Scientist: The target is Phage-Barnase-EndoU-ColicinE5/D-RelE like nuclease 3 domain-containing protein: MTSNPNFQEFLREKRAWYKTIGSVHCPILNENVIFNSKGFYHLRYDSFGKARNIKEQSYKLGLLPLVIPVVKNATKIHEYKKQQYSKPLGKYFEIWELREIVGQQKTIVSVVLRRIGNGNITFLSVWKRKDKQTKKTI

The starting antibody Fv, numbered sequentially along each chain (H: for heavy, L: for light, target residues unprefixed), is: VH: QITLKESGPTLVKPTQTLTLTCTFSGFSLSFYLLPVSWIRQPPGKALEWLASINYNGSVAYNPSLKSRLTVTKDTSKNQVVLTMTNMDPVDTATYYCARLLDYAADYWGQGTLVTVSS VL: DIQMTQSPSSLSTSVGDRVTITCRASQDILDFLAWYQQKPGKAPKLLIYDASNLQSGVASRFSGSGSGTDFTFTISSLQPEDVATYFCQQGFFGPGTFGQGTKLEIK

Predicted starting complex, target first:
Amino acid sequence: MTSNPNFQEFLREKRAWYKTIGSVHCPILNENVIFNSKGFYHLRYDSFGKARNIKEQSYKLGLLPLVIPVVKNATKIHEYKKQQYSKPLGKYFEIWELREIVGQQKTIVSVVLRRIGNGNITFLSVWKRKDKQTKKTI
Amino acid sequence: QITLKESGPTLVKPTQTLTLTCTFSGFSLSFYLLPVSWIRQPPGKALEWLASINYNGSVAYNPSLKSRLTVTKDTSKNQVVLTMTNMDPVDTATYYCARLLDYAADYWGQGTLVTVSS
Amino acid sequence: DIQMTQSPSSLSTSVGDRVTITCRASQDILDFLAWYQQKPGKAPKLLIYDASNLQSGVASRFSGSGSGTDFTFTISSLQPEDVATYFCQQGFFGPGTFGQGTKLEIK
Repeated sequence: MTSNPNFQEFLREKRAWYKTIGSVHCPILNENVIFNSKGFYHLRYDSFGKARNIKEQSYKLGLLPLVIPVVKNATKIHEYKKQQYSKPLGKYFEIWELREIVGQQKTIVSVVLRRIGNGNITFLSVWKRKDKQTKKTI
Repeated sequence: QITLKESGPTLVKPTQTLTLTCTFSGFSLSFYLLPVSWIRQPPGKALEWLASINYNGSVAYNPSLKSRLTVTKDTSKNQVVLTMTNMDPVDTATYYCARLLDYAADYWGQGTLVTVSS
Repeated sequence: DIQMTQSPSSLSTSVGDRVTITCRASQDILDFLAWYQQKPGKAPKLLIYDASNLQSGVASRFSGSGSGTDFTFTISSLQPEDVATYFCQQGFFGPGTFGQGTKLEIK
């Protein structure tokens, strides 16, 4: 799909860094957030497996260093949604959006976390607030 | 209660355009990460994924059929619409809509058999 | 194009037997693999997602394993109600791709 040597090196660097995270404690949720392979996959592919274009992948991968401060420092939940996942068991699919001002440029960054049923809370996606070049994409 | 139901014609003639509507309840397409897909199955044959549509209207189409397929949504009505042009007898199949969670279809409609014949 | 090769195409065995069905992807799909059961005249039912995770409400005799390109589906002790066609499906490269199916019958 991509033959750009600069992008492939950028991707390799970001993947290697991402693998070092494991988990991050989120005080507002009083839970650990897991950074698993699906979280990294979502930076490159959407929720039905369509590859994002290289500009969008570079944008999301470039925001990765800002995800950890948002998870660690958020003092409120900007948005919480839940959807019934399994009717017989009363289980829910849950989404949190955390938002903080981070970085030297004081960027407003949103981080989305997810839990399915009684599973772990996992990192799902990231974007900048009010960036007209990026749609809210999960 | 999560439900999906396919509606539309059950008989079309070759070259006509098929339009099917998936009406669902118990979840919203605007809720992130719950895409809706169209999948078909010719009698006695394997399942074939046609398209998936996401909350923001982005669609992934089966490349072999992309020129013939259009999928749109009406989030306020909980509906997804499939349009398939230039129908041929080989397109005779049961057409399903399904909800995706984590790249797999966890809830399916009952399906509607569409027969394409003169 | 990604190809999903499922084996065997049909299988006839006895109640209580262990059943094994395999699925191979033509490209690395990590663990983005699902298994479905389909009975005649009905829609498919999801049994296994993420290669090895049992869907809620599915009997524990069903299991899945594998990653990358080679995947296995197992019924530990076949029951009469398990007569069906079984499909694998990759979800890494959208939309999805199904295997051709394995028809399971009881002798």

All structures and binding effects here are predicted by computation rather than measured.

What would you expect H:p.Pro35Leu/L:p.Phe32Ile to do to binding, if anything?

Colleague: Probably strengthen it, so this becomes the incumbent, our best design so far. H:Leu35 keeps the proline's contact with Phe48 but not Ser47, while L:Ile32 meets Lys38 and Tyr41 as the phenylalanine did. Elsewhere, H:Asp102 settles against Lys38 and Ile116, though H:Phe31 and H:Leu33 lose some contacts. The fit around Lys38 may improve, but neither substitution can take the credit alone.

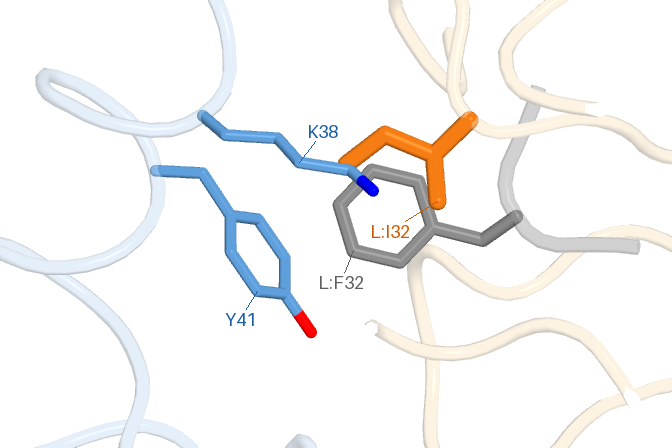
L:p.Phe32Ile beside Lys38 and Tyr41, with the old side chain gray, the new one orange and target residues blue. Here and below, any dashes link polar atoms that lie close in one sampled model; only those that persist from model to model count as bonds in the text.

Scientist: True or false: H:p.Asn54Met/H:p.Asp102Glu strengthens binding.

Colleague: False; predicted binding gets weaker, and the incumbent stays. H:Met54 still touches Phe48, and H:Glu102 keeps the aspartate's salt bridges to Lys38 and Arg114. Both side chains are longer, but the contacts don't explain the decline.

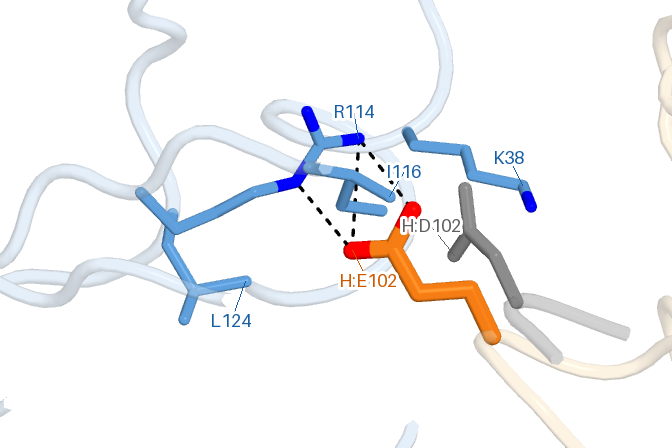
H:p.Asp102Glu with Lys38, Arg114, Ile116 and Leu124.

Scientist: Does L:p.Phe93Glu strengthen the binder's hold on the target?

Colleague: Yes, it is predicted to, and it joins the incumbent. The phenylalanine rested against Tyr45, whereas the glutamate only grazes Tyr41, Tyr45 and Gly49. No new bond accounts for the gain; perhaps this spot suits a polar side chain better than a greasy one.

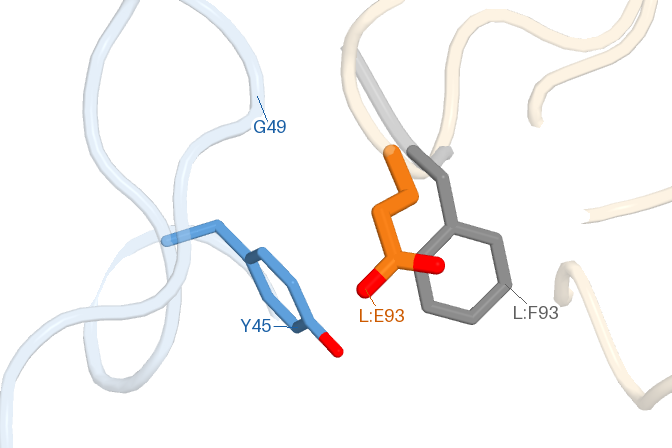
L:p.Phe93Glu with Tyr45 and Gly49.

Scientist: In which direction does H:p.Tyr32Leu/H:p.Tyr107Met push binding?

Colleague: Nowhere; modelled binding stays about level, so the incumbent remains. H:Tyr32 lay against Leu124 and Ile138, while the leucine only brushes Ser47 and Ile138, suggesting that the ring's contacts are dispensable. Neither residue at H:107 touches the target consistently.

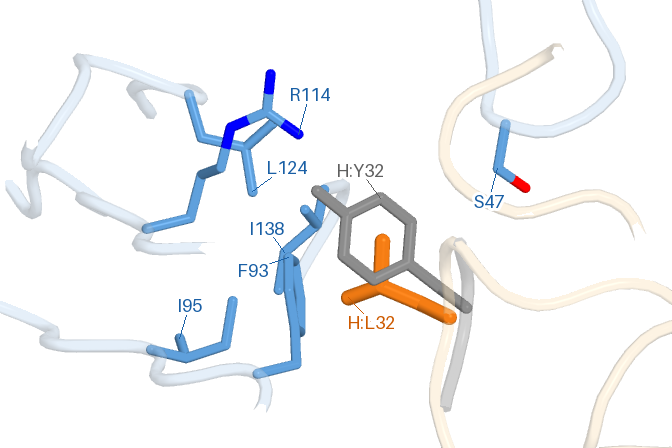
H:p.Tyr32Leu with Ser47, Leu124 and Ile138.

Scientist: Explain what H:p.Tyr32Glu/L:p.Phe92Asp does to binding.

Colleague: It greatly impairs predicted binding and is dropped. H:Glu32 leaves Leu124 and Ile138 for Ser47. L:Asp92 still touches Tyr45 and now hydrogen-bonds to it, but loses the phenylalanine's packing and backbone hydrogen bond with Tyr41. Since the previous round tolerated losing the H:Tyr32 ring, I suspect the light-chain substitution, though either new charge could be costly.

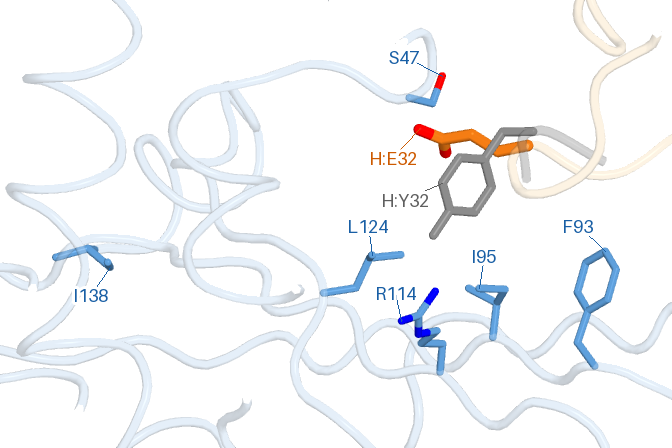
H:p.Tyr32Glu with Ser47, Leu124 and Ile138.

Scientist: What effect, if any, would you expect from L:p.Gly94Ser/L:p.Gly96Trp?

Colleague: Probably stronger binding, and both enter the incumbent. L:Ser94 preserves the backbone hydrogen bond with Gly49 and adds a bond to the backbone of Phe48. Where L:Gly96 had no steady contact, tryptophan lies against Phe48 and Gly49. L:Glu93 also settles onto Tyr45. The hydroxyl and the broad ring plausibly grip this target loop better, though their shares can't be separated.

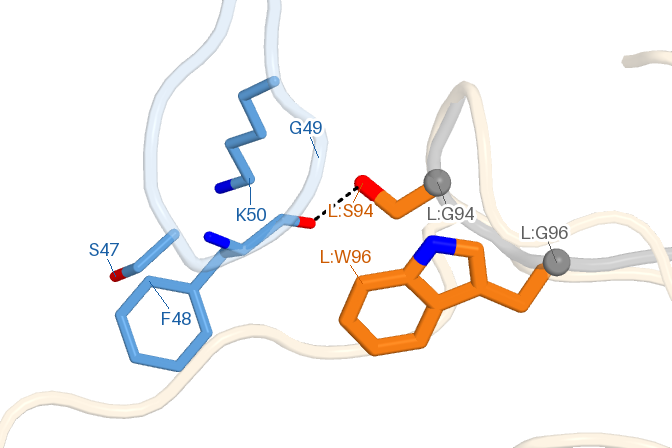
L:p.Gly94Ser/L:p.Gly96Trp with Ser47, Phe48, Gly49 and Lys50.

Scientist: True or false: H:p.Asp102Ser/L:p.Ile32Trp improves binding.

Colleague: False; computed binding is far weaker, so neither is kept. Serine only skims Lys38 and Ile116, and the salt bridges to Lys38 and Arg114 vanish. L:Trp32 still meets Lys38 and Tyr41, but its neighbours let go: L:Leu30 of Tyr41 and L:Asp31 of Ser37. Lost charge pairing and crowding by tryptophan may both contribute.

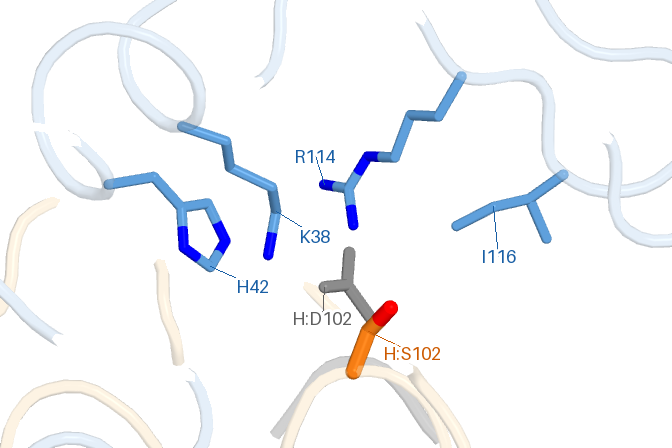
H:p.Asp102Ser with Lys38, His42, Arg114 and Ile116.

Scientist: Does H:p.Asp102Gly/L:p.Leu30Lys tighten the hold?

Colleague: No, predicted binding gets much weaker, and the incumbent stands. Glycine forfeits the same salt bridges, and neighbouring H:Tyr103 loses Tyr41, His42 and its bond to the Asp46 backbone. L:Lys30 trades the leucine's contact with Tyr41 for a place near Arg15, where like charges probably repel.

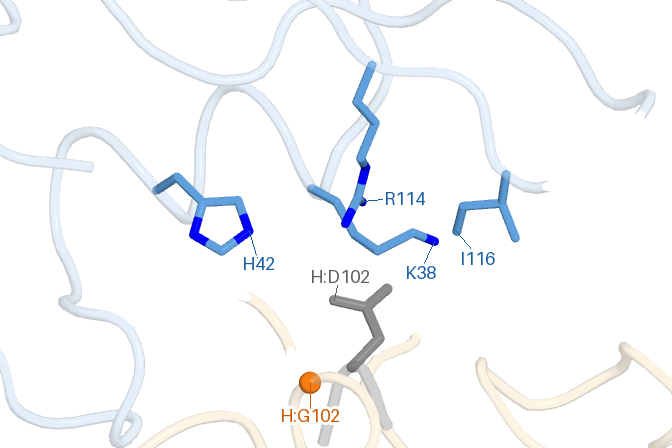
H:p.Asp102Gly with Lys38, His42, Arg114 and Ile116.

Scientist: Which way does H:p.Tyr32Arg/H:p.Ser58Ile move binding?

Colleague: Neither way to speak of in the prediction, so we keep the incumbent. Arginine touches Ser47 instead of the tyrosine's hydrophobic partners, Ile95, Leu124 and Ile138. H:Ile58 meets Phe48 just as serine did. Again the H:Tyr32 ring looks replaceable, unless the two effects cancel.

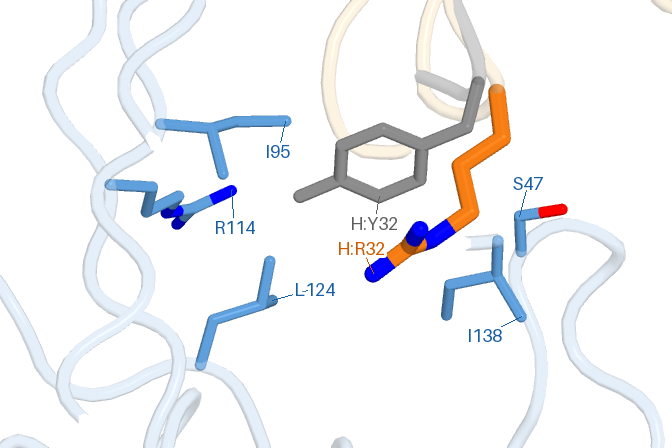
H:p.Tyr32Arg with Ser47, Ile95, Leu124 and Ile138.

Scientist: Explain how H:p.Phe27Trp/H:p.Tyr32Met affects binding.

Colleague: It leaves computed binding essentially unchanged and isn't carried forward. H:Phe27 only brushed Tyr85, and the larger tryptophan merely brushes Tyr85 and Lys87. H:Met32 retains Ile138 but gives up Ile95 and Leu124. Neither position seems to bear much load.

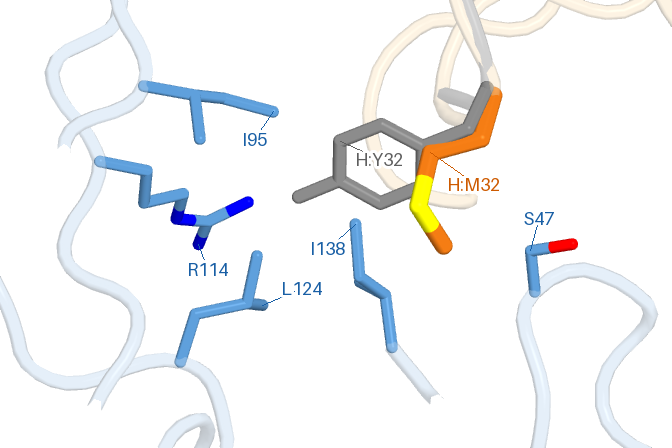
H:p.Tyr32Met with Ile95, Leu124 and Ile138.

Scientist: What would you expect L:p.Ile32Leu/L:p.Glu93Ile to do to binding?

Colleague: Probably weaken it, leaving the incumbent in place. L:Leu32 keeps Lys38 and Tyr41, and L:Ile93 keeps Tyr45, while H:Tyr103 slips off His42. Those contacts explain little. A preference for glutamate over hydrophobic residues at L:93 would fit the third round too, but the altered branching at L:32 could also matter.

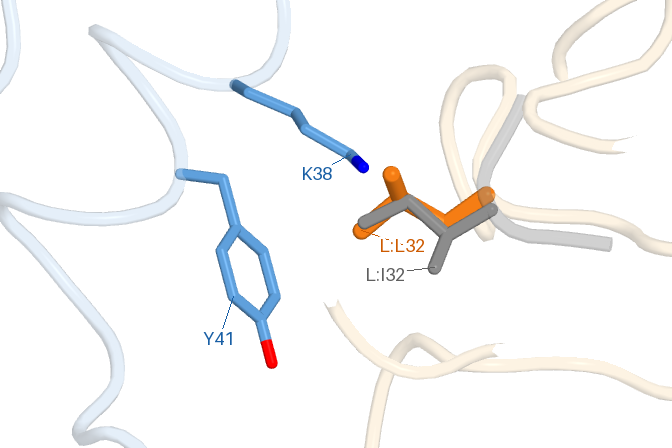
L:p.Ile32Leu with Lys38 and Tyr41.

Scientist: True or false: H:p.Leu101Trp/H:p.Asp102Tyr strengthens binding.

Colleague: False; modelled binding falls sharply, and the pair is set aside. H:Trp101 rests on Tyr85 as leucine did. H:Tyr102 touches Lys38, Arg114 and Ile116 and hydrogen-bonds to Arg114, but forms no salt bridge. Other losses include the bond from H:Tyr103 to Asp46. A neutral ring seems a poor replacement for the charge, although the combined bulk may hurt too.

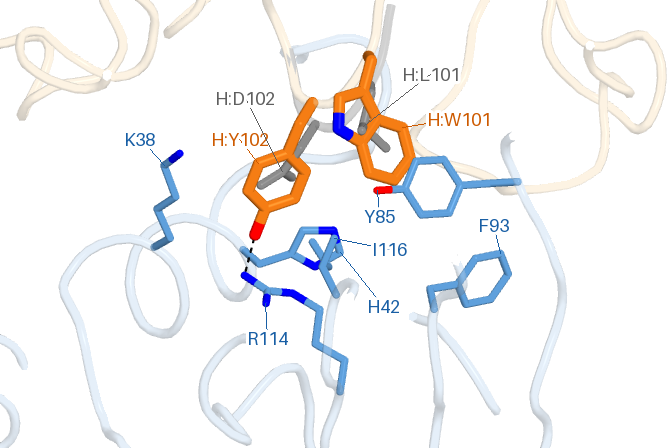
H:p.Leu101Trp/H:p.Asp102Tyr with Lys38, Tyr85, Arg114 and Ile116.

Scientist: Does H:p.Leu35Asn/H:p.Ser52Gln give a firmer hold?

Colleague: No, the expected hold is far weaker, so the incumbent stays. H:Asn35 loses the leucine's contact with Phe48, while H:Gln52 touches that ring as serine did. Farther off, H:Phe31 leaves Gln83 and Phe93, and H:Asp102 loses its backbone hydrogen bond to Lys38. Proline and leucine both reached Phe48, so H:35 may need to be nonpolar, though this round doesn't isolate it.

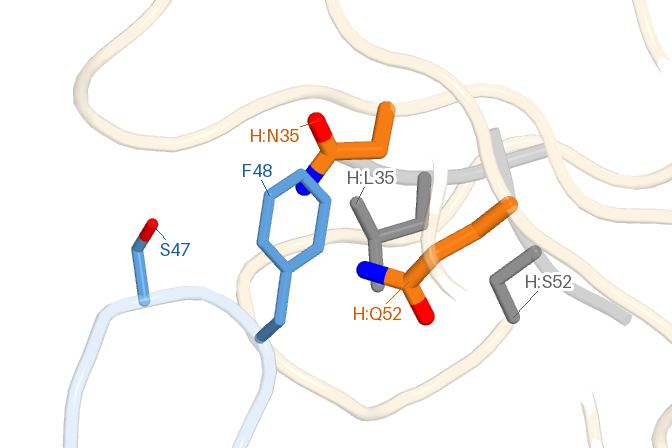
H:p.Leu35Asn/H:p.Ser52Gln with Ser47 and Phe48.

Scientist: In which direction does H:p.Gly26Ser push binding?

Colleague: Nowhere much; predicted binding stays put, as does the incumbent. Glycine only skirted Ser86, Lys87 and Pro88, whereas serine makes a backbone-to-backbone hydrogen bond with Lys87 and leans on Pro88. Extra contact here apparently adds little.

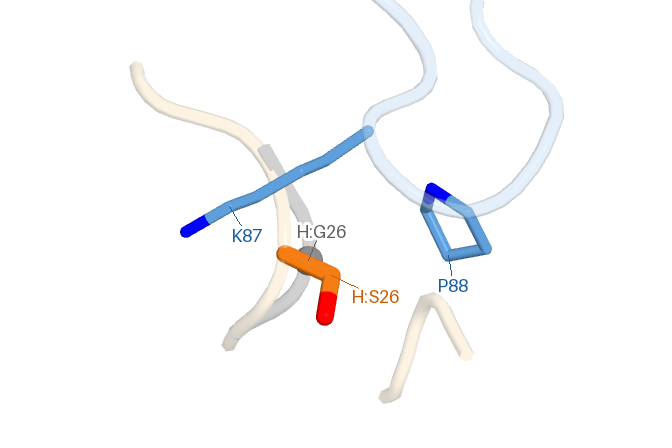
H:p.Gly26Ser with Lys87 and Pro88.

Scientist: Explain what H:p.Asp102Tyr/H:p.Tyr103Leu does to binding.

Colleague: It impairs computed binding and is not adopted. H:Tyr102 lies against Lys38 and Arg114 without the aspartate's salt bridges. H:Leu103 keeps Tyr41 but loses His42, Ser47 and the hydrogen bond to the Asp46 backbone, which its side chain cannot make. Either substitution could account for the drop.

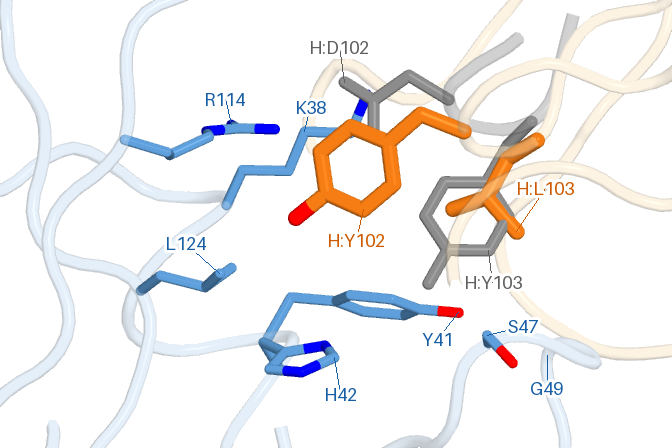
H:p.Asp102Tyr/H:p.Tyr103Leu with Lys38, Tyr41, His42, Ser47 and Arg114.

Scientist: What would you expect from H:p.Phe31Tyr/L:p.Phe92Thr?

Colleague: Probably weaker binding, so neither is retained. H:Tyr31 keeps Phe93 but exchanges Gln83 for Ile95 and Arg114. L:Thr92 preserves the backbone hydrogen bond to Tyr41 and still touches Tyr41 and Tyr45. The contacts give no clear cause, though a preference for a ring against these tyrosines would also fit the round with L:Asp92.

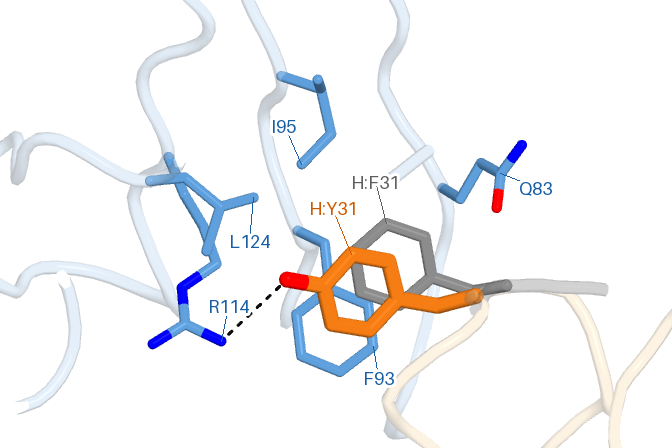
H:p.Phe31Tyr with Gln83, Phe93, Ile95 and Arg114.

Scientist: Which design is best overall?

Colleague: The incumbent from the sixth round, carrying H:p.Pro35Leu/L:p.Phe32Ile/L:p.Phe93Glu/L:p.Gly94Ser/L:p.Gly96Trp. It is predicted to bind far better than the start, with a confidently modelled interface. Its sequence is: VH: QITLKESGPTLVKPTQTLTLTCTFSGFSLSFYLLLVSWIRQPPGKALEWLASINYNGSVAYNPSLKSRLTVTKDTSKNQVVLTMTNMDPVDTATYYCARLLDYAADYWGQGTLVTVSS VL: DIQMTQSPSSLSTSVGDRVTITCRASQDILDILAWYQQKPGKAPKLLIYDASNLQSGVASRFSGSGSGTDFTFTISSLQPEDVATYFCQQGFESPWTFGQGTKLEIK

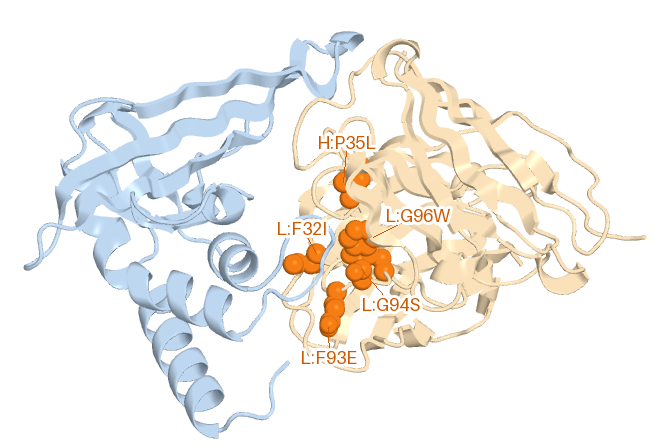
The whole final complex, with the target pale blue, the binder pale orange and side chains that differ from the start as orange spheres.

Scientist: So what does this target want from a binder?

Colleague: The predictions favor a short acidic side chain at H:102, bridging Lys38 and Arg114, with L:Asp50 also pairing with Lys38. Every design that replaces H:Asp102 fares worse, even with glutamate, though each carries a second substitution.

Around Phe48 and Gly49, they favor nonpolar packing from H:Leu35 and L:Trp96, with L:Ser94 bonding to the target's backbone. Around Tyr41, they favor the aromatic H:Tyr103 and L:Phe92 alongside the branched L:Ile32. These preferences are also inferred from paired substitutions; only the gain from glutamate at L:93, near Tyr45, is isolated.

H:32 appears to tolerate leucine, methionine or arginine, and enlarging H:26, H:27 or H:58 brings no evident benefit. The predictions argue against removing the charge at H:102, placing a positive residue near Arg15, making H:35 polar, or trading the ring at L:92 for a small polar side chain.